# Design Review: A Nanobody Against a YCII-Related Domain Protein from Flavobacteriales

## The starting design and how it sits

The target is a YCII-related domain-containing protein from a Flavobacteriales bacterium, and the chain used here may be one domain of a longer protein. The binder is a nanobody of 113 residues. Both the structures and the binding calls below were computed by structure prediction, not measured, so whether any of these designs truly binds is unknown.

Target: MNEYILLIRAKGDPMAKLPKDKQRSHIEKTGAFIKSMHEEGVMTDAQPLKPQGAIVSKAEDKMVHIAIDTDREVIAGYYIIHAKTLDDAIKVAKSDPRFEEGNWKIEVRPVMQVEGINQ

Starting nanobody: DVQLQASGGGSVQAGGSLRLSCVASQNITGMSALGWYRQVPGSQRERVALILKDFTLYAGSVEGRFTISRDNAKNSIYLQMNNLKPEDSAVYYCRATSWSSYWGQGTQVTVSS

Predicted complex (target, then binder):
């Protein structure tokens, strides 16, 4: 089994224009999915993220930061999952009920094993 | 509360086929995961197959021989078991999960050599 991060990407709040019963249903469905995947050992972590944040970098020997541009697509949350292959990890992502409503994307990335960092 | 009723077990010779069915008392479309498990006396239940919307997972011992499927209109979960072996003999249980986990009562599969 290999570890993958699933990065949930969105522009703005895809649920904001939907009726409140649809918004509530979305939370219930995605919550149940996360809980079920955790119980099956497929998913080990999942968190929603606020769109506000900062990007830290180094420019001309100086540490700087800028605000995340919330007018662009941002990372709105993540899952950590375990699957045998990238193709299986993609299938897990396709099973997310979040895609029933809203304009979501999920970026699927294998976690690299590096001695001294995560081994 | 969701009630699950498993059926389709029986006795078959090695190399044979069986199709298990599991009928739910409520709509399964909203369930996060559906699966089949098996247990021999004195052992823990082991997962045989799991199905989500687009993802299926099989135990290594049954991969290529067993196929899990669902029919949301009939509130049913199926396990097609081909090329059965004596080591597949067990009680087979269906499971449906969301916030809660629901189990069927089981159906016996016996494979003779």
């Amino acid at each position: 089994m290999n570890e993958y991060i699933l990065l949930i990407r969105a522009k703005g709040d895809p649920m904001a224009k939907l009726p409140k019963d649809k918004q509530r249903s979305h939370i219930e469905k995605t919550g149940a999915f996360i809980k079920s995947m955790h119980e099956e050992g497929v998913m080990t972590d999942a968190q929603p993220l606020k769109p506000q944040g900062a990007i830290v970098s180094k420019a001309e020997d100086k540490m700087v930061h800028i605000a995340i541009d919330t007018d662009r697509e941002v990372i709105a949350g993540y899952y950590i999952i375990h699957a045998k292959t990238l193709d299986d990890a993609i299938k897990v992502a396709k099973s997310d009920p979040r895609f029933e409503e809203g304009n979501w994307k999920i970026e699927v990335r294998p976690v690299m094993q590096v001695e001294g960092i995560n081994q | 509360d969701v009630q699950l009723q498993a059926s389709g077990g029986g006795s078959v010779q090695a190399g044979g086929s069986l199709r298990l069915s599991c009928v739910a008392s409520q709509n399964i479309t909203g369930m996060s995961a559906l699966g089949w498990y098996r247990q021999v006396p004195g052992s823990q239940r082991e997962r045989v197959a799991l199905i989500l919307k687009d993802f299926t997972l099989y135990a290594g011992s049954v991969e290529g021989r067993f196929t899990i499927s669902r029919d949301n209109a009939k509130n049913s979960i199926y396990l097609q078991m081909n090329n059965l072996k004596p080591e597949d003999s067990a009680v087979y249980y269906c499971r449906a999960t969301s916030w809660s986990s629901y189990w069927g009562q089981g159906t016996q599969v016996t494979v003779s050599s």

Residues are numbered sequentially along each chain, not by an antibody scheme.

The modelled nanobody sat across two helical stretches of the target, residues 28–40 and 88–95. On the first, R47 and R95 of the binder formed salt bridges with target E40, and Y37 hydrogen-bonded to the same glutamate. CDR1 residue S32 hydrogen-bonded to S36 and to the backbone of A32 and F33. In CDR3, T97 and S98 met S36, while W99 lay over G31, A32 and K35. CDR2 supplied L50 against E40, L52 between M37 and S95, and F55 against K91 and V92 on the second stretch.

## L50A

The first candidate shortened a CDR2 leucine to alanine. In the starting design, L50 rested against target E40, beside the binder's arginines. Judged against the starting design, L50A was predicted to confer strongly diminished binding to the target, so L50 stayed. The model gave no reliable placement for A50, so its contacts cannot be read. A likely reason is the loss of hydrophobic bulk beside E40.

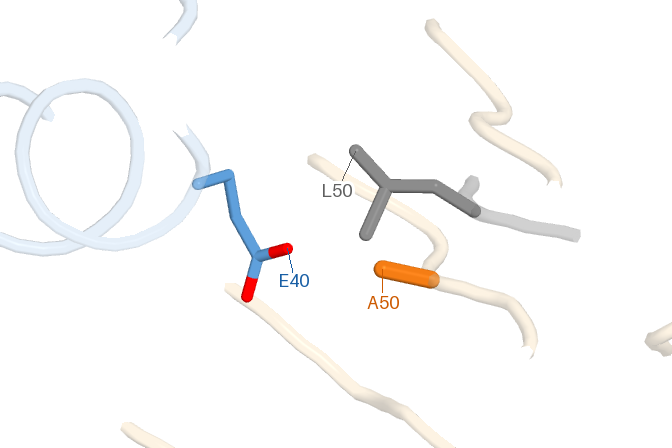
Close-up of L50A with target residue E40; the old side chain is gray, the new one orange and the target blue. Throughout, dashed lines are the polar contacts of just the one model drawn; the text counts only contacts that most of the models share.

## L50D with F55W

This candidate paired two CDR2 edits. L50 again started against E40, and F55 covered K91 and V92 on the other helical stretch. L50D put an acid at the first position; F55W put a larger aromatic at the second. For the pair, predicted binding to the target was much lower, and the starting design remained the current lead. Neither new residue was placed with confidence. An acid near E40 would be expected to meet charge repulsion, but the two edits came together and their shares cannot be separated.

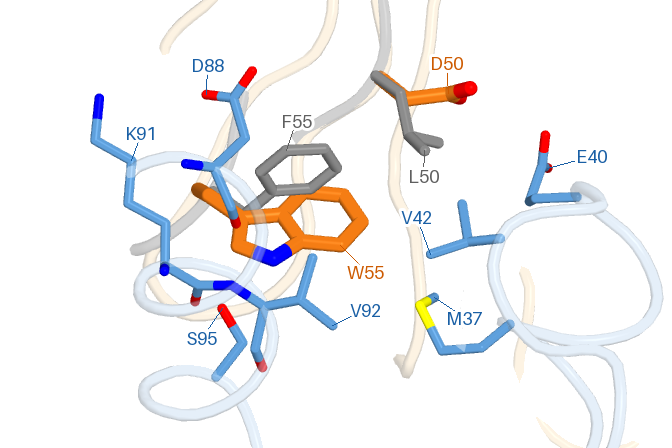
Close-up of L50D and F55W, laid onto the earlier design's pose, with target residues including E40, K91 and V92.

## L50R with L52Q

Here L50 became arginine and L52, which touched M37 and S95, became glutamine. Both edits replaced a hydrophobic side chain with a polar one. Applied to the current lead, the pair was predicted to disfavor binding strongly, and neither edit was carried forward. The modelled pose was again too uncertain to show new contacts. Losing two greasy side chains at once may have been the cost, though the pair does not show which loss mattered more.

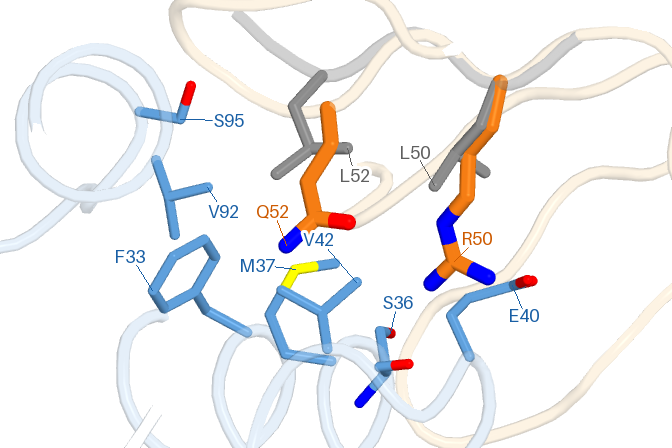
Close-up of L50R and L52Q, laid onto the earlier design's pose, with target residues including M37, E40 and S95.

## S100Y

S100 sits in CDR3 just after W99, but it had no lasting contact with the target. The edit replaced this small residue with a large aromatic one. Judged against the current lead, S100Y was predicted to confer essentially no change in binding, and the lead kept its serine. Y100 found no steady target contact either, which fits the flat result.

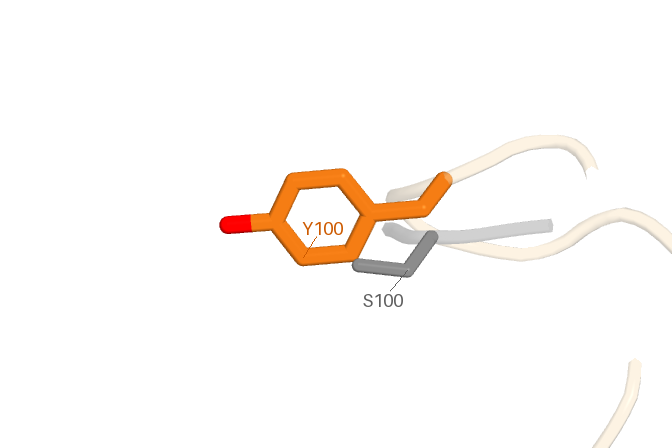
Close-up of S100Y, where no target residue lies close enough to be drawn.

## F55D

This candidate changed F55 alone, replacing the aromatic ring that lay over K91 and V92 with a short acid. For F55D, predicted binding to the target was far higher, and it became the current lead. D55 kept its contact with K91 but gave up V92. Elsewhere, T97 gained contact with E39, while S32 lost its hydrogen bonds to the backbone of A32 and F33, and L52 lost S95. The gain probably reflects charge: an acid suits a site lined with lysines better than a neutral ring does.

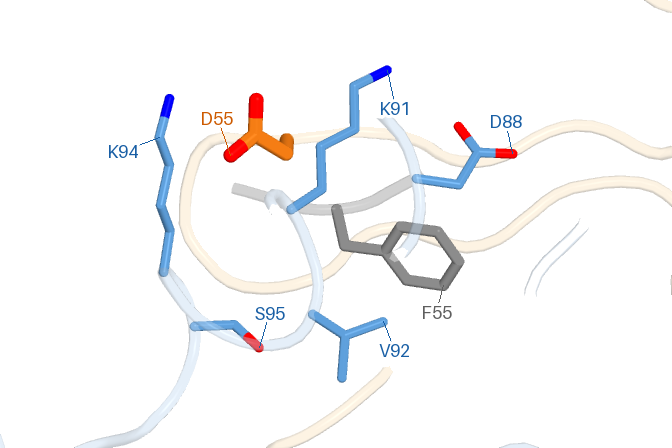
Close-up of F55D with target residues K91, V92, K94 and S95 among those drawn.

## D55N with W99Y

Two edits were made together on the new lead. D55N kept the approximate size of the side chain touching K91 but removed its charge. W99Y swapped the CDR3 tryptophan, which covered E28, G31, A32 and K35, for a smaller aromatic. Applied to the current lead, the pair was predicted to disfavor binding, and D55 and W99 were retained. The contact list nevertheless looked rich. N55 still met K91 and added a hydrogen bond to S95; Y99 hydrogen-bonded to the backbone of E28 and kept G31, A32 and K35. K53 of the binder also formed a salt bridge with target E100, and R95 rested against E40. The contacts do not explain the decline, though the lost negative charge near K91 is one candidate cause.

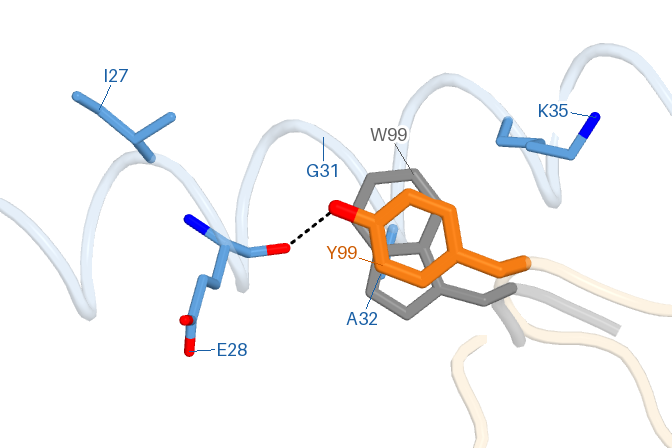
Close-up of W99Y with target residues E28, G31, A32 and K35 among those drawn.

## S32T

At this stage S32, in CDR1, made only light contact with A32, F33 and S36. Threonine adds a methyl group while keeping the hydroxyl. Judged against the current lead, S32T was predicted to confer diminished binding to the target, and serine stayed. T32 settled against F33 and S36 and hydrogen-bonded to S36, while W99 lost its contact with E28. On paper the local contacts improved, so they leave the poorer prediction unexplained.

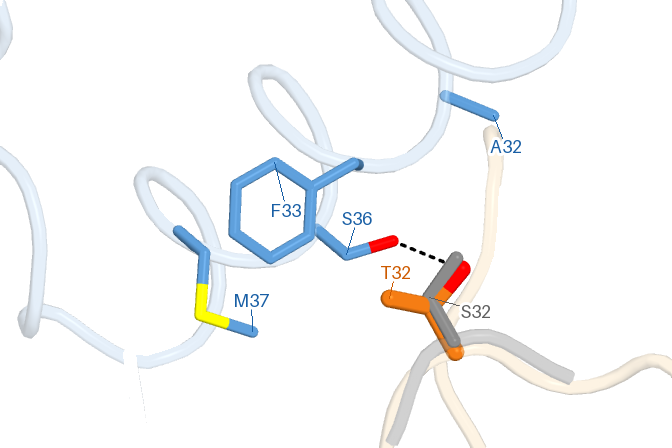
Close-up of S32T with target residues A32, F33, S36 and M37.

## T97A

T97 in CDR3 lay against S36 and E39 and hydrogen-bonded to E40. Alanine removes the hydroxyl and some of the bulk. For T97A, predicted binding to the target was lower, and T97 was kept. A97 grazed S36 and nothing more, and the neighboring binder residue A33 lost its contact with E40. The likely reason is simple: alanine's side chain cannot hydrogen-bond to the glutamate.

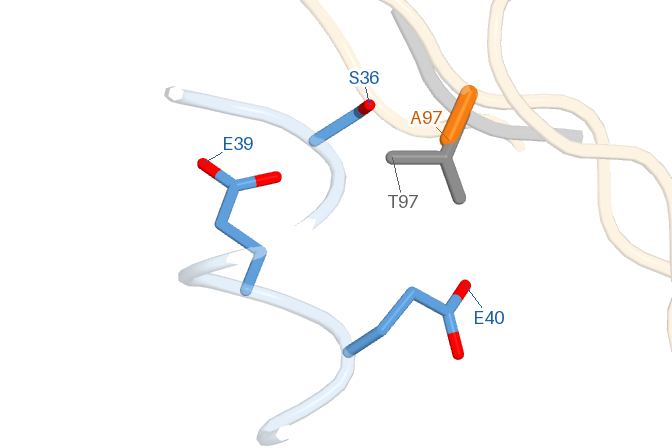
Close-up of T97A with target residues S36, E39 and E40.

## L52S with D55F

This pair changed L52, which touched M37 and V92, to serine, and returned position 55 from aspartate to the original phenylalanine, giving up the acid beside K91. Applied to the current lead, the combination was predicted to disfavor binding strongly, and it was set aside. The model placed neither new side chain with confidence. Undoing the acid would be expected to hurt, since F55D alone had helped; how much the loss of the hydrophobic L52 added is unclear.

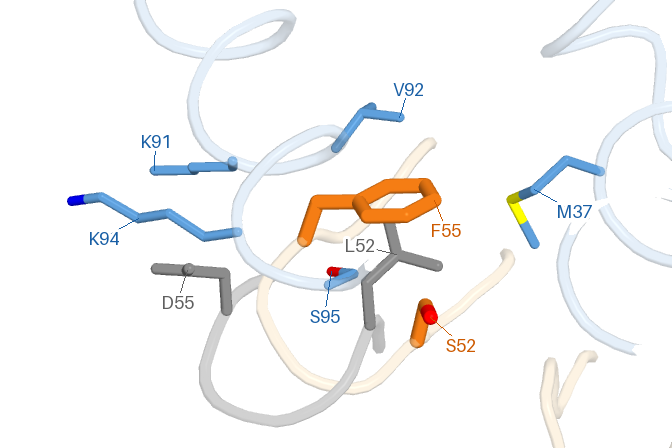
Close-up of L52S and D55F with target residues including M37, K91 and V92.

## L57I

L57, near the end of CDR2, lay against D88 and K91. Isoleucine has the same size and greasiness with a different branching pattern. Judged against the current lead, L57I was predicted to confer about the same binding, and leucine stayed for the time being. I57 met the same two residues, as expected for so conservative an edit.

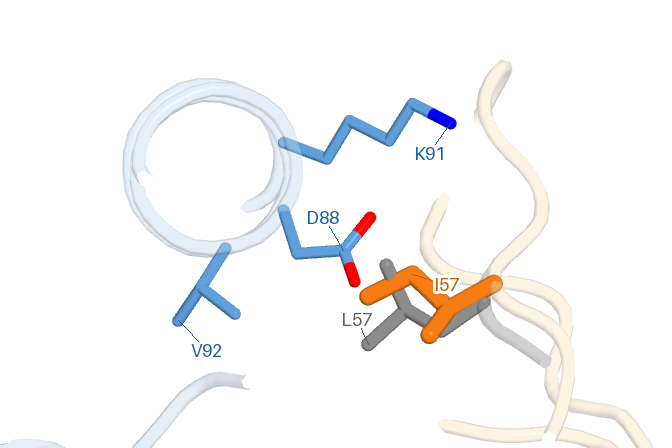
Close-up of L57I with target residues D88, K91 and V92.

## S32N

The CDR1 position was edited again, this time from serine to asparagine. S32 still had only its light touch on A32, F33 and S36. For S32N, predicted binding to the target was higher, and N32 was carried forward in the new lead. N32 rested against F33 and S36, R95 gained contact with E40, and W99 lost E28. Size alone cannot be the reason, because threonine is also larger than serine and was predicted to do worse. Asparagine's polar amide may suit this spot better, but the contacts do not settle it.

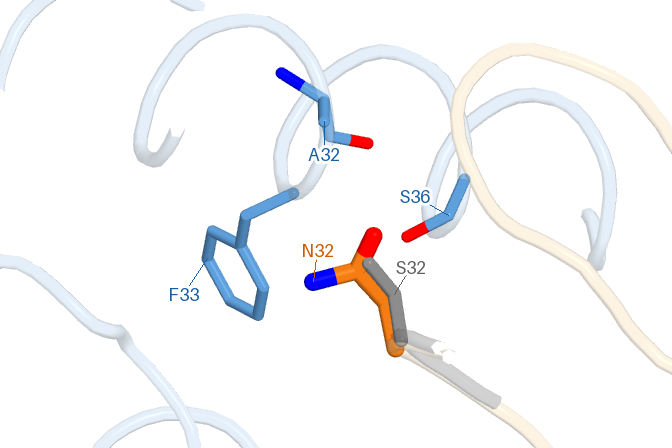
Close-up of S32N with target residues A32, F33 and S36.

## Y58W

Y58, at the edge of CDR2, made slight contact with K84. Tryptophan offers a larger aromatic surface without tyrosine's hydroxyl. Applied to the current lead, Y58W was predicted to disfavor binding strongly, and Y58 stayed. W58 actually reached more of the target, touching M1, A83 and D88. Those added contacts did not translate into better predicted binding; the bulkier ring may have fitted poorly at this edge.

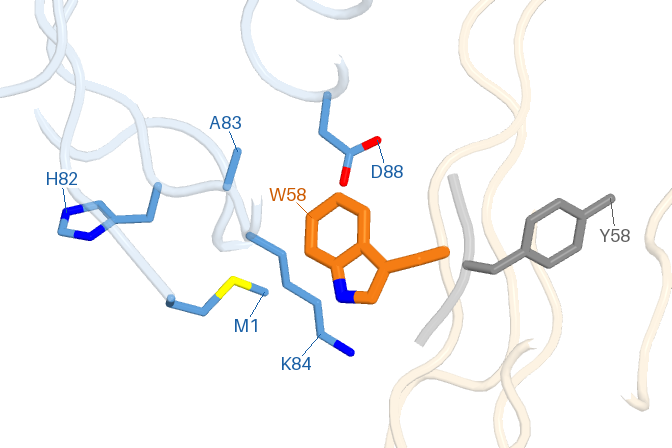
Close-up of Y58W with target residues M1, A83, K84 and D88 among those drawn.

## R95Y

R95 in CDR3 formed salt bridges with E39 and E40, hydrogen-bonded to the backbone of E39 and lay against E40. Tyrosine is sizeable and polar but carries no positive charge. Judged against the current lead, R95Y was predicted to confer far weaker binding, and the arginine was kept. No dependable pose emerged for Y95. The probable cause is the loss of positive charge facing two glutamates.

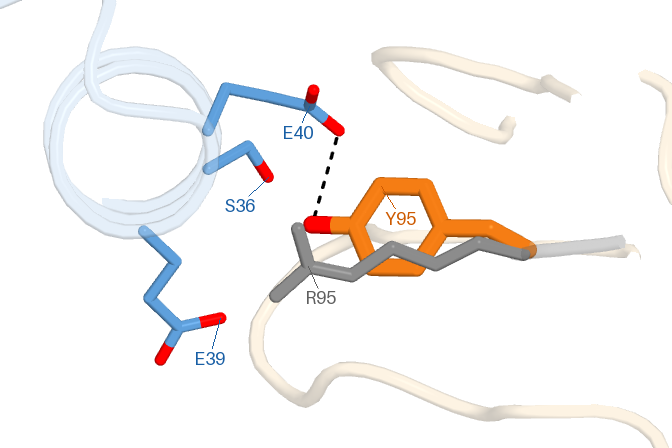
Close-up of R95Y with target residues S36, E39 and E40.

## L50G

Position 50 came up once more, with glycine replacing the leucine that now only grazed E40. For L50G, predicted binding to the target was much lower, and L50 remained. G50 had no lasting contact with the target. As with L50A, missing hydrophobic bulk is a reasonable explanation, although the slight contact being lost seems small for so large an effect.

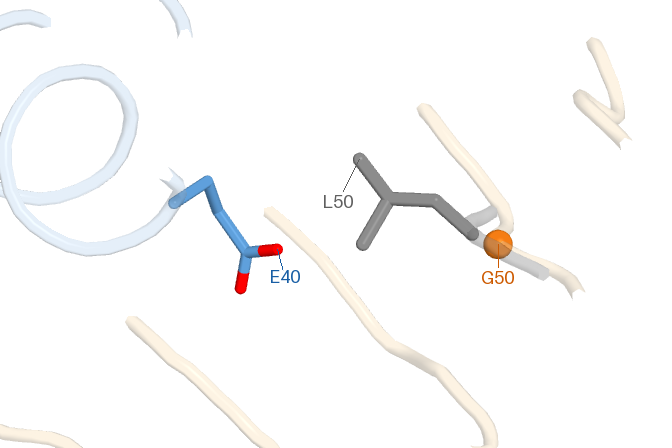
Close-up of L50G with target residue E40.

## M31F with L57I

This candidate joined a CDR1 edit to one already examined alone. M31 had no steady contact with the target; L57 lay against D88 and K91. Applied to the current lead, the pair was predicted to favor binding, and both edits were carried forward. F31 still made no steady contact, and I57 kept the same two neighbors. The interface therefore does not explain the gain. L57I alone had been neutral on an earlier lead, which points toward M31F or the combination without proving either.

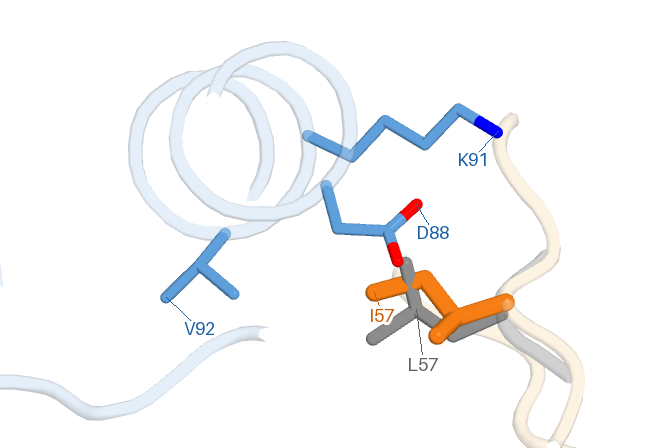
Close-up of L57I with target residues D88, K91 and V92.

## L50F with D55L

Two CDR2 edits were made together. L50F enlarged the side chain grazing E40, and D55L replaced the acid that touched K91 and formed a salt bridge with K94. Judged against the current lead, the pair was predicted to confer strongly diminished binding, and neither edit was kept. The new side chains had no trustworthy placement. Losing the acid between two lysines is a plausible cause, but the change at position 50 cannot be excluded.

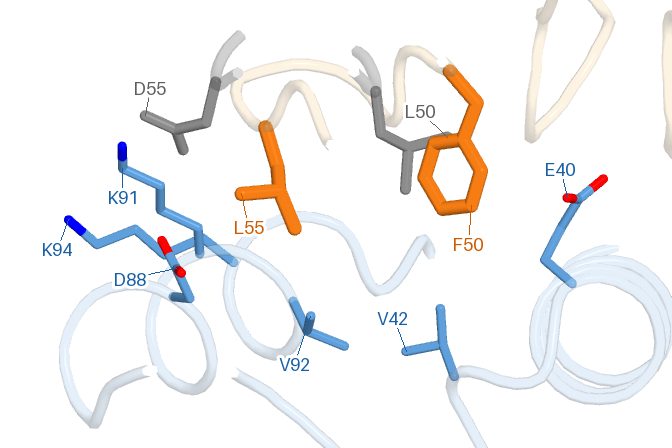
Close-up of L50F and D55L with target residues E40, K91, V92 and K94 among those drawn.

## The resulting design

The best design overall was the candidate that added M31F and L57I, and it also carries F55D and S32N. It was predicted to bind far better than the starting nanobody, with a confidently modelled interface.

Final nanobody: DVQLQASGGGSVQAGGSLRLSCVASQNITGFNALGWYRQVPGSQRERVALILKDDTIYAGSVEGRFTISRDNAKNSIYLQMNNLKPEDSAVYYCRATSWSSYWGQGTQVTVSS

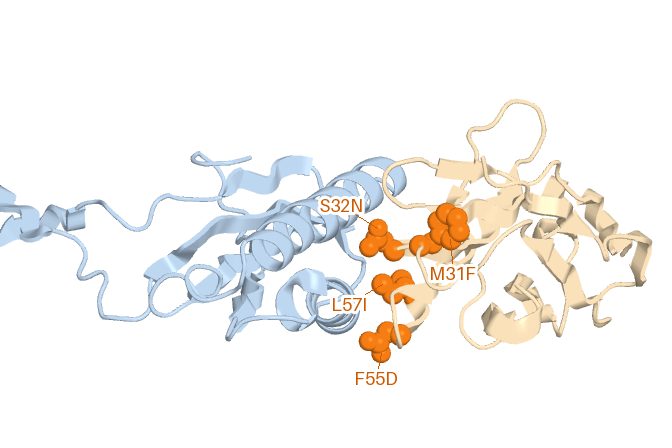
The whole final complex, with the target in pale blue, the binder in pale orange and the side chains that differ from the start as orange spheres.

## What this target wants from a binder

The predictions favor a binder that matches the target's charges. Toward E39 and E40, they favor arginine at position 95, where tyrosine was costly, and threonine at 97, where alanine was worse. R47 and Y37 also meet E40 but were never varied. Toward K91 and K94, they favor aspartate at 55. Replacing phenylalanine with it helped greatly, and every later candidate without it fell back, though always with a second edit present.

Between these charged patches, the predictions favor leucine at 50: alanine and glycine each failed alone, and aspartate, arginine and phenylalanine failed in pairs. Leucine at 52 and tryptophan at 99 are best kept too, on weaker evidence, since each was changed only alongside another edit. At 32, asparagine was preferred to serine and threonine.

Position 57 appears to accept leucine or isoleucine, and position 100 tolerated tyrosine without benefit. Phenylalanine at 31 is worth keeping, but its contribution is unproven. The main things to avoid are removing the charge at 95 or 55, trimming L50, and placing tryptophan at 58, where extra contacts came with much poorer predicted binding.